The binder covers a helical surface of a DUF892 family protein from an unclassified Azospirillum, where hydrophobic side chains lie among polar and charged ones. The sequence shown may be one domain of that protein.

Target: MTELEYLNRHHEVTETYIGLARLRLQEGLPGEAGRLLDHCCQKLNELREERMGPELTAKAKAAGLIA

Starting design, a nanobody: QVQLQESGGGLVQAGGSLRLSCAASGRTSSLKWMGWFRKAPGKEREFVAAIFLEPDFPYYADSVKGRFAFSRDNAKNTVYLQMNSLKPEDTAVYYCVATSKLVDIKRFRERVDYWGQGTQVTVSS

Computed backbone of the complex, before any changes:
């Protein structure tokens, strides 16, 4: 995955999930907004691991640098 | 590379109910949104409802809020639209729609990637 591909996908994830969570907050549904933001974080973690690859991810986890 | 098959349309009296089904096939694991548009004679095509699939969050047009409800069967890649308290103005061809793009509801409503063939819903007065 190139740096440009990573940045574009990062923007897609944040824009989509934050946008949807804002709508649920406007509707008075903070629990559902929180679930969308949790999914946002999960997707961003997955994206970071895809960018790093399995070997670097395992090393970073073993070193305590990522969860 | 996604095919959508609608079913469940028909003729019903005003105040009645119908349940539409949409089965997705092909590369369905990539889908981010599924939903429904409708087209009545002499009117423009309009958004009815959509469900974001990761996680399941439904969105409805104002004209159907409180009357229509989504449900989903993940094992069958199928969404259902329960239509209650039907009115003659709900008469239309209902199209199942979908996208694999990760976009918000506004963007999805503006640009749909996959369309089904449509199912007729007729509500008599």
């Amino acid at each position: 995955m190139t740096e440009l591909e990573y940045l574009n996908r990062h923007h897609e994830v944040t824009e989509t999930y934050i946008g949807l969570a804002r709508l649920r907050l406007q509707e008075g549904l903070p629990g559902e907004a929180g679930r969308l933001l949790d999914h946002c974080c999960q997707k961003l973690n997955e994206l970071r691991e895809e960018r790093m690859g399995p070997e670097l991810t395992a090393k970073a986890k073993a070193a305590g640098l990522i969860a | 590379q996604v095919q959508l098959q609608e079913s469940g349309g028909g003729l019903v009296q005003a105040g009645g109910s119908l349940r539409l089904s949409c089965a997705a096939s092909g590369r369905t694991s990539s889908l981010k949104w599924m939903g429904w548009f409708r087209k009545a004679p002499g009117k423009e095509r309009e958004f009815v409802a959509a469900i974001f699939l990761e996680p399941d969050f439904p969105y409805y047009a104002d004209s159907v809020k409180g009357r229509f409800a989504f449900s989903r069967d993940n094992a069958k890649n199928t969404v259902y639209l329960q239509m209650n308290s039907l009115k003659p103005e709900d008469t239309a061809v209902y199209y199942c729609v979908a996208t694999s793009k990760l976009v918000d509801i506004k963007r999805f409503r503006e640009r749909v990637d996959y369309w089904g063939q449509g199912t007729q819903v007729t509500v008599s007065s």

Every structure and binding effect here is a model's prediction, presumably a reasonable guess, and none has been measured. Residues are numbered sequentially along each chain, without an antibody numbering scheme. Each mutant is made from, and compared with, the working design: the best so far.

## Mutant 1

Q: In the binder's CDR2 loop, Pro55 rests on target Leu36 and His39, and the Pro58 backbone hydrogen-bonds to target Arg24. With p.Pro55Ala and p.Pro58Ile, is predicted binding tighter, looser or the same?

A: Tighter, and this becomes the working design. Ala55 trades the packing for a backbone hydrogen bond to target Arg35, while Ile58 keeps the Arg24 bond. Losing two rigid prolines may let the loop settle, though neither mutation can be credited alone.

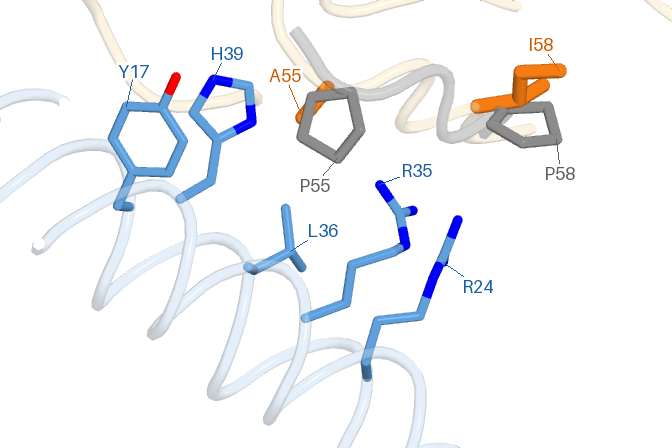
Mutations p.Pro55Ala and p.Pro58Ile near target Tyr17, Arg24, Arg35, Leu36 and His39, with old side chains gray, new ones orange and target residues blue. These views use one predicted model apiece and draw its polar contacts as dashes; the description keeps to bonds found in a majority of the models.

## Mutant 2

Q: In CDR3, Leu102 touches target Glu12, Val13 and Thr16, with a backbone hydrogen bond to Thr16. Ile105 touches target Leu20. Do p.Leu102Met and p.Ile105Lys improve predicted binding?

A: No, they make it far worse. Met102 still packs, but binder positions 102 and 103 both lose their backbone bonds to Thr16, and Lys105 shifts to target Leu23. The loop probably sits less securely.

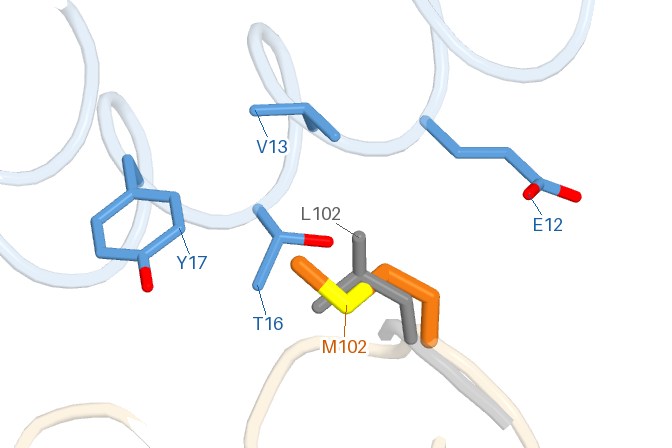
Mutation p.Leu102Met beside target Glu12, Val13, Thr16 and Tyr17.

## Mutant 3

Q: Binder Met34, in CDR1, makes no consistent target contact. What's the predicted binding outcome of p.Met34Val?

A: An improvement, which is carried forward. Val34 has no consistent contact either, so the interface offers no explanation. The effect may come from packing inside the nanobody.

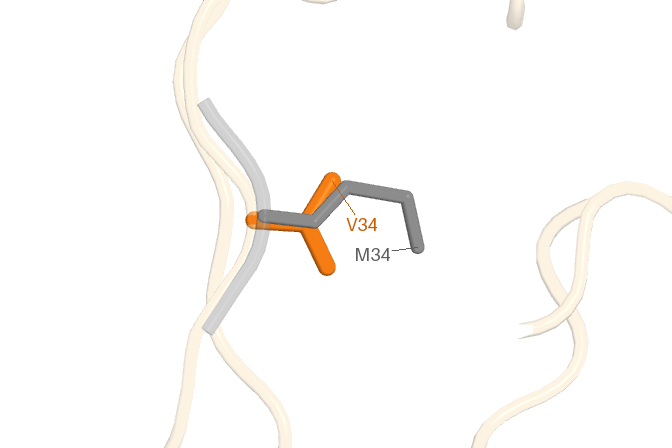
Mutation p.Met34Val, with no target residue close enough to draw.

## Mutant 4

Q: Binder Trp33, in CDR1, and Ile105 both lean on target Leu20. What's your verdict on p.Trp33Met with p.Ile105Gln: tighter, looser or the same?

A: Much looser, by prediction, and the model cannot place the binder reliably. A smaller side chain and a polar one may together leave Leu20 poorly covered.

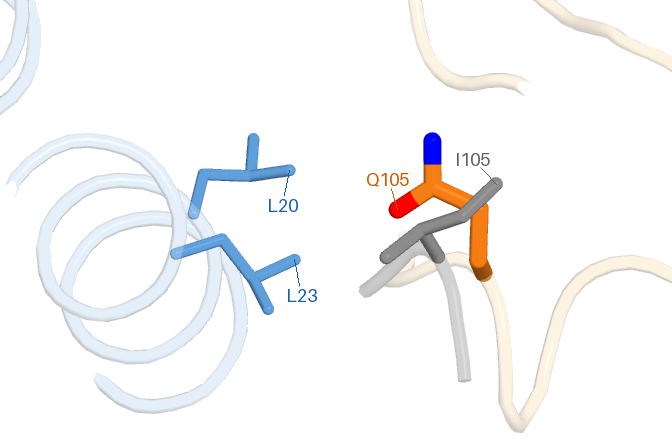
Mutation p.Ile105Gln beside target Leu20 and Leu23.

## Mutant 5

Q: In CDR2, Phe52 contacts target Thr16, Tyr17 and Leu20, while Phe57 spans target Leu20, Leu23, Arg24 and Leu36. Do p.Phe52Ser and p.Phe57Ile improve predicted binding?

A: No, it becomes far worse, with no dependable pose. Removing both rings probably strips too much hydrophobic surface from the interface.

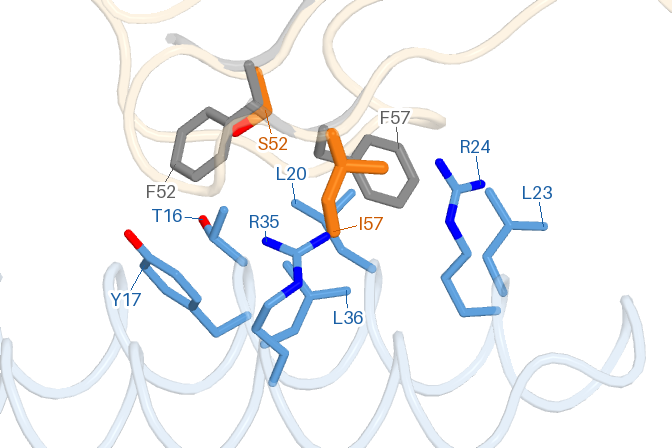
Mutations p.Phe52Ser and p.Phe57Ile, overlaid on the earlier pose, near target Tyr17, Leu20, Arg24 and Leu36.

## Mutant 6

Q: Binder Trp33 covers target Leu20, and binder Glu54 hydrogen-bonds to target Tyr17 and forms a salt bridge with target Lys43. What's the predicted outcome of p.Trp33Ser with p.Glu54Met?

A: A large reduction, leaving the binder's position uncertain. Serine offers little packing and methionine cannot form the salt bridge, so either loss could be responsible.

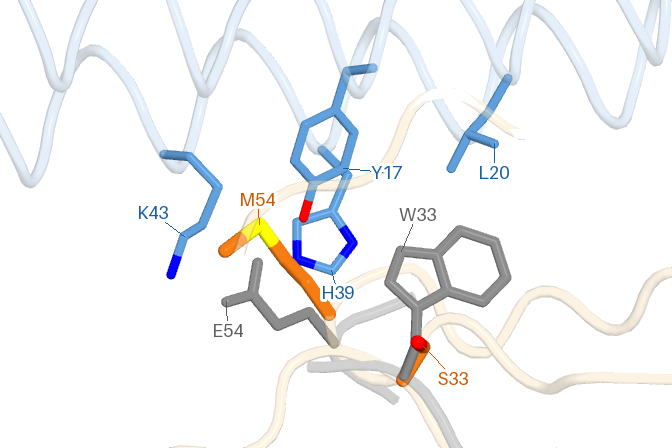
Mutations p.Trp33Ser and p.Glu54Met, overlaid on the earlier pose, near target Tyr17, Leu20, His39 and Lys43.

## Mutant 7

Q: Binder Phe52 and Phe57 share target Leu20, with Phe52 also on Tyr17 and Phe57 on Leu36. With p.Phe52Tyr and p.Phe57Leu, is predicted binding tighter, looser or the same?

A: Much looser, and no convincing complex emerges. These substitutions look conservative, but the added hydroxyl may not fit, or leucine may be a poor substitute for a flat ring.

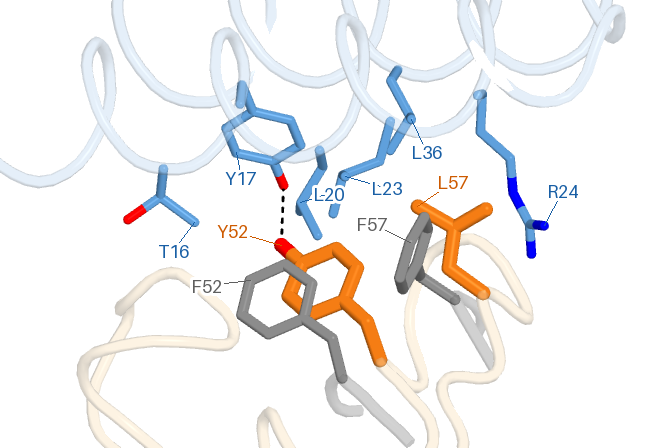
Mutations p.Phe52Tyr and p.Phe57Leu near target Tyr17, Leu20, Arg24 and Leu36.

## Mutant 8

Q: In CDR2, the Ala55 backbone bonds to target Arg35, and Tyr59 lies against target Leu23. Do p.Ala55Tyr and p.Tyr59Ile improve predicted binding?

A: No, they worsen it greatly. Tyr55 packs against Arg35, Leu36 and His39 but loses the hydrogen bond, and Ile59 only grazes the target. Binder Ile58 and Ile105 lose their contacts too, suggesting that the binder has been nudged out of place.

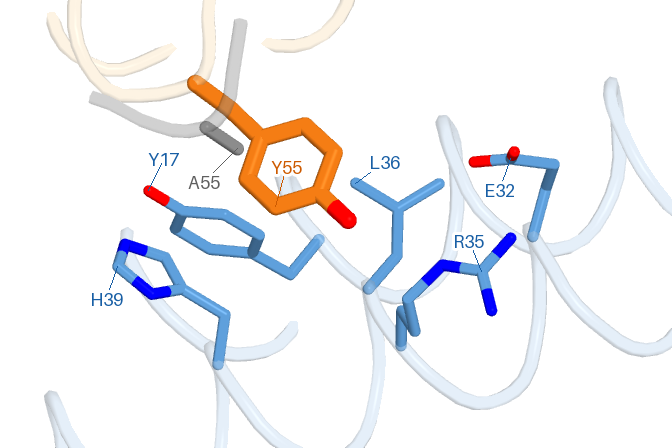
Mutation p.Ala55Tyr near target Tyr17, Glu32, Arg35, Leu36 and His39.

## Mutant 9

Q: Binder Phe52 touches target Thr16, Tyr17 and Leu20. What's the predicted binding outcome of p.Phe52Ile alone?

A: A large reduction. Ile52 retains only Leu20, and binder Phe57 loses target Leu23. Isoleucine branches close to the backbone, a shape that may fit badly here.

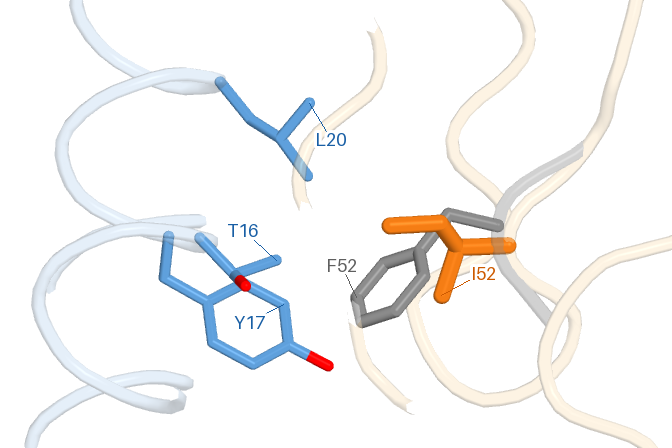
Mutation p.Phe52Ile beside target Thr16, Tyr17 and Leu20.

## Mutant 10

Q: Binder Leu102 sits on target Glu12, Val13 and Thr16, and Ile105 on target Leu20. Give a verdict on p.Leu102Phe with p.Ile105Thr: tighter, looser or the same?

A: Looser, as modelled. Phe102 keeps the packing and reaches target Lys43, but loses its backbone bond to Thr16. Thr105 only brushes Leu20 and Leu23. The extra reach apparently does not repay these losses.

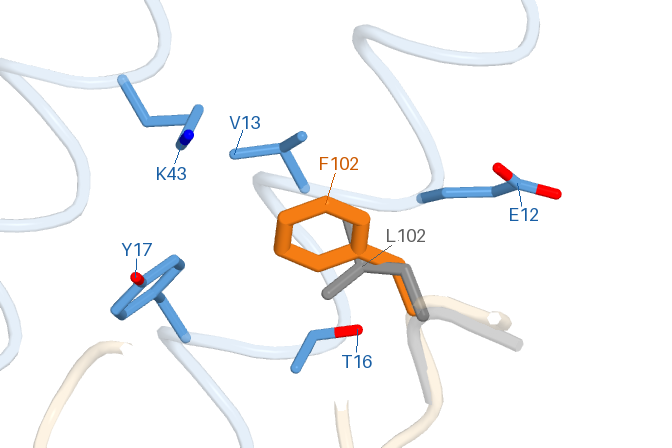
Mutation p.Leu102Phe near target Glu12, Val13, Thr16, Tyr17 and Lys43.

## Mutant 11

Q: Binder Phe57 lies among target Leu20, Leu23, Arg24 and Leu36. Does p.Phe57Trp improve predicted binding?

A: No, it makes it far worse, and the docking becomes unreliable. Tryptophan is also aromatic, but its double ring is probably too large for this space.

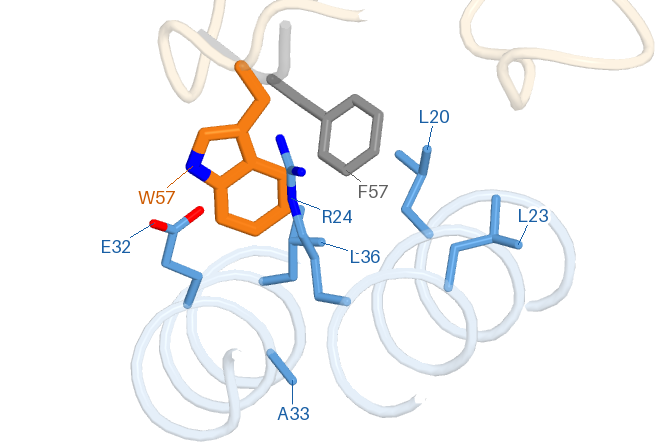
Mutation p.Phe57Trp near target Leu20, Leu23, Arg24, Glu32 and Leu36.

## Mutant 12

Q: Binder Phe57 packs against target Arg24 and three leucines, and the Ile58 backbone bonds to Arg24. What's the predicted outcome of p.Phe57Glu with p.Ile58Leu?

A: A reduction. Leu58 keeps the bond, and Glu57 forms a salt bridge with Arg24. However, Glu57 gives up Leu20 and Leu23 and lies near the like charge of target Glu32, while binder Glu54 loses its bridge to Lys43. These costs likely outweigh the new charge pair.

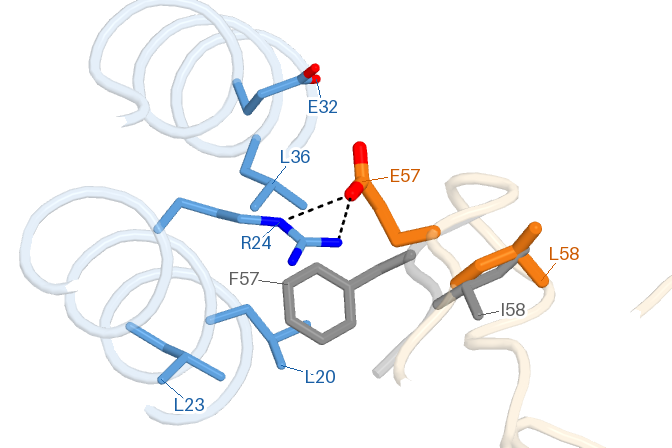
Mutations p.Phe57Glu and p.Ile58Leu near target Leu20, Leu23, Arg24, Glu32 and Leu36.

## Mutant 13

Q: Binder Leu102 contacts target Glu12, Val13 and Thr16. With p.Leu102Pro, is predicted binding tighter, looser or the same?

A: Much looser. Pro102 keeps the backbone bond to Thr16 but packs only on Glu12. Binder Val103 loses its own Thr16 bond and Ile105 leaves Leu20, so proline probably distorts CDR3.

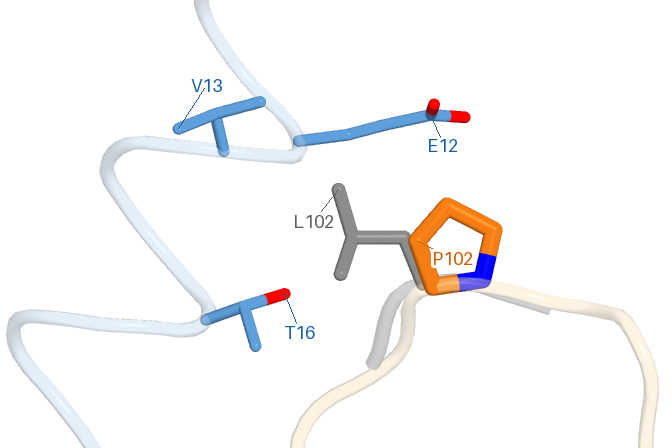
Mutation p.Leu102Pro beside target Glu12, Val13 and Thr16.

## Mutant 14

Q: Binder Phe52 touches target Thr16, Tyr17 and Leu20, and Arg107 in CDR3 forms a salt bridge with target Glu15. Do p.Phe52Leu and p.Arg107His improve predicted binding?

A: Yes, and both join the working design. Leu52 touches only Tyr17, and His107 has no lasting contact. Binder Ala55 and Leu102 now also meet Tyr17, perhaps a snugger arrangement, although binder Lys32 approaches the like charge of target Lys43. The contacts do not clearly explain the gain, and neither mutation is tested alone.

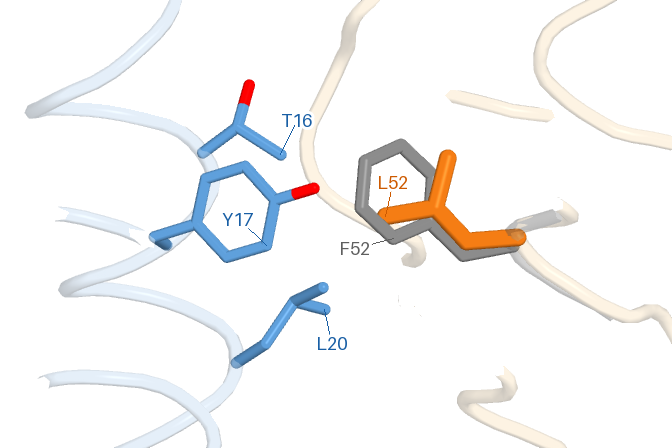
Mutation p.Phe52Leu beside target Thr16, Tyr17 and Leu20.

## Mutant 15

Q: Binder Phe57 now rests on target Leu20, Arg24 and Leu36. What's the predicted binding outcome of p.Phe57Gln?

A: A reduction. Gln57 hydrogen-bonds to Arg24 and keeps Leu36 but leaves Leu20, and binder Ala55 loses its contacts. A polar bond seems not to replace the ring's packing.

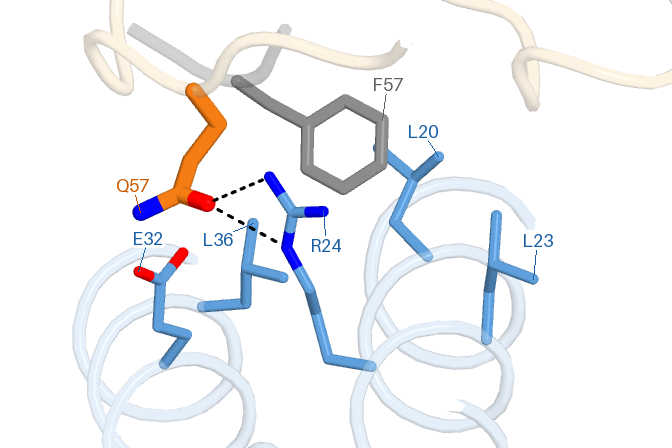
Mutation p.Phe57Gln near target Leu20, Leu23, Arg24, Glu32 and Leu36.

## Mutant 16

Q: Binder Leu52 touches target Tyr17, and the Ile58 backbone bonds to target Arg24. With p.Leu52Arg and p.Ile58Pro, is predicted binding tighter, looser or the same?

A: Much looser, with no trustworthy pose. The starting design docks with Pro58, so the likelier cause is arginine's long, charged side chain in a hydrophobic spot.

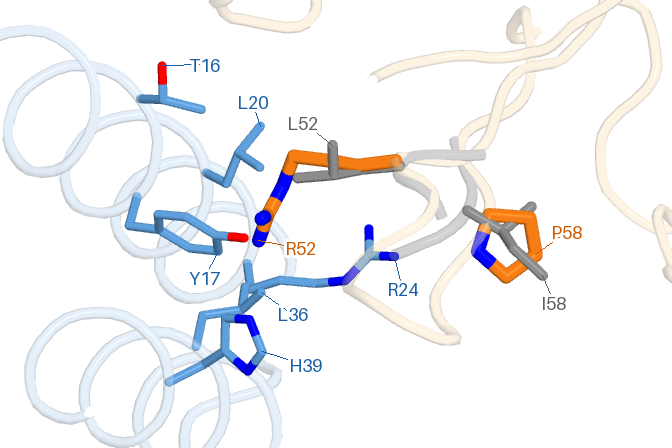
Mutations p.Leu52Arg and p.Ile58Pro, overlaid on the earlier pose, near target Tyr17, Leu20, Arg24 and Leu36.

## Mutant 17

Q: Binder Leu102 touches target Val13, Thr16 and Tyr17, with a backbone bond to Thr16, and Ile105 touches target Leu20. Do p.Leu102Ile and p.Ile105Trp improve predicted binding?

A: No, they make it far worse. Ile102 loses Val13 and the hydrogen bond, Trp105 merely skims Leu20 and Leu23, and binder Asp104 leaves target Gly19. Shape seems to matter here beyond hydrophobicity.

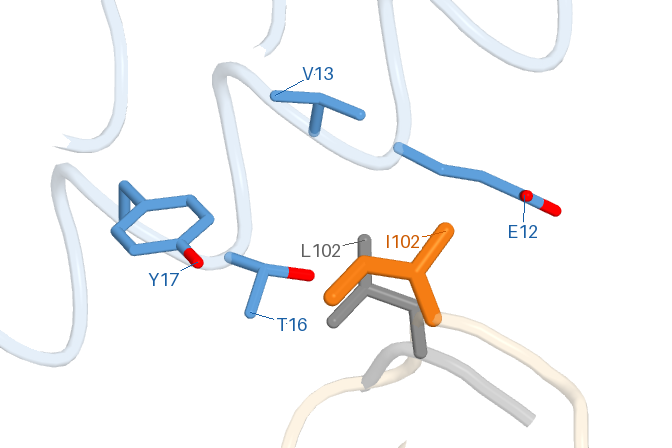
Mutation p.Leu102Ile beside target Glu12, Val13, Thr16 and Tyr17.

## What the target wants

The best design is mutant 14, which carries p.Met34Val, p.Phe52Leu, p.Pro55Ala, p.Pro58Ile and p.Arg107His. Its interface is modelled with confidence, and its predicted binding is far better than the starting design's.

Final design: QVQLQESGGGLVQAGGSLRLSCAASGRTSSLKWVGWFRKAPGKEREFVAAILLEADFIYYADSVKGRFAFSRDNAKNTVYLQMNSLKPEDTAVYYCVATSKLVDIKHFRERVDYWGQGTQVTVSS

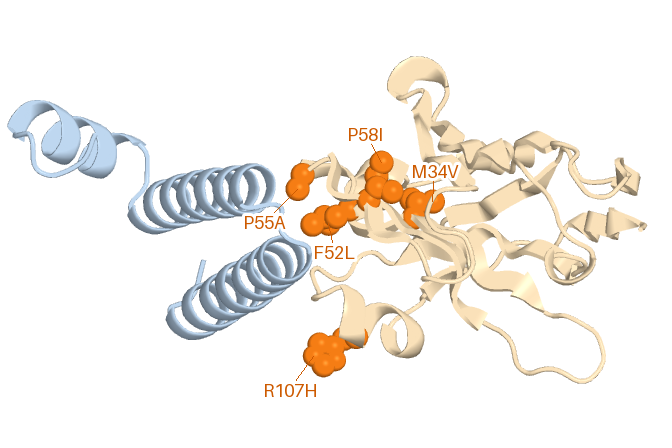
The final complex, with the target pale blue, the binder pale orange and side chains that differ from the start as orange spheres.

The predictions favor well-fitted hydrophobic cover over target Tyr17, Leu20 and Leu36. On the binder, that means phenylalanine at 57, leucine at 102, and leucine at 52 (tested alongside His107). Binder Trp33 and Ile105 also cover Leu20 and appear worth keeping, though they are only ever changed in pairs with other mutations.

Around this patch, the favored design has binder Glu54 bonding to target Tyr17 and Lys43, and backbone hydrogen bonds from binder Ala55, Ile58 and Leu102 to target Arg35, Arg24 and Thr16, respectively. Away from the interface, valine is preferred to methionine at binder position 34.

The predictions argue against a larger or polar side chain at binder position 57, isoleucine at 52, proline at 102, and changes that disturb the backbone bonds to target Thr16.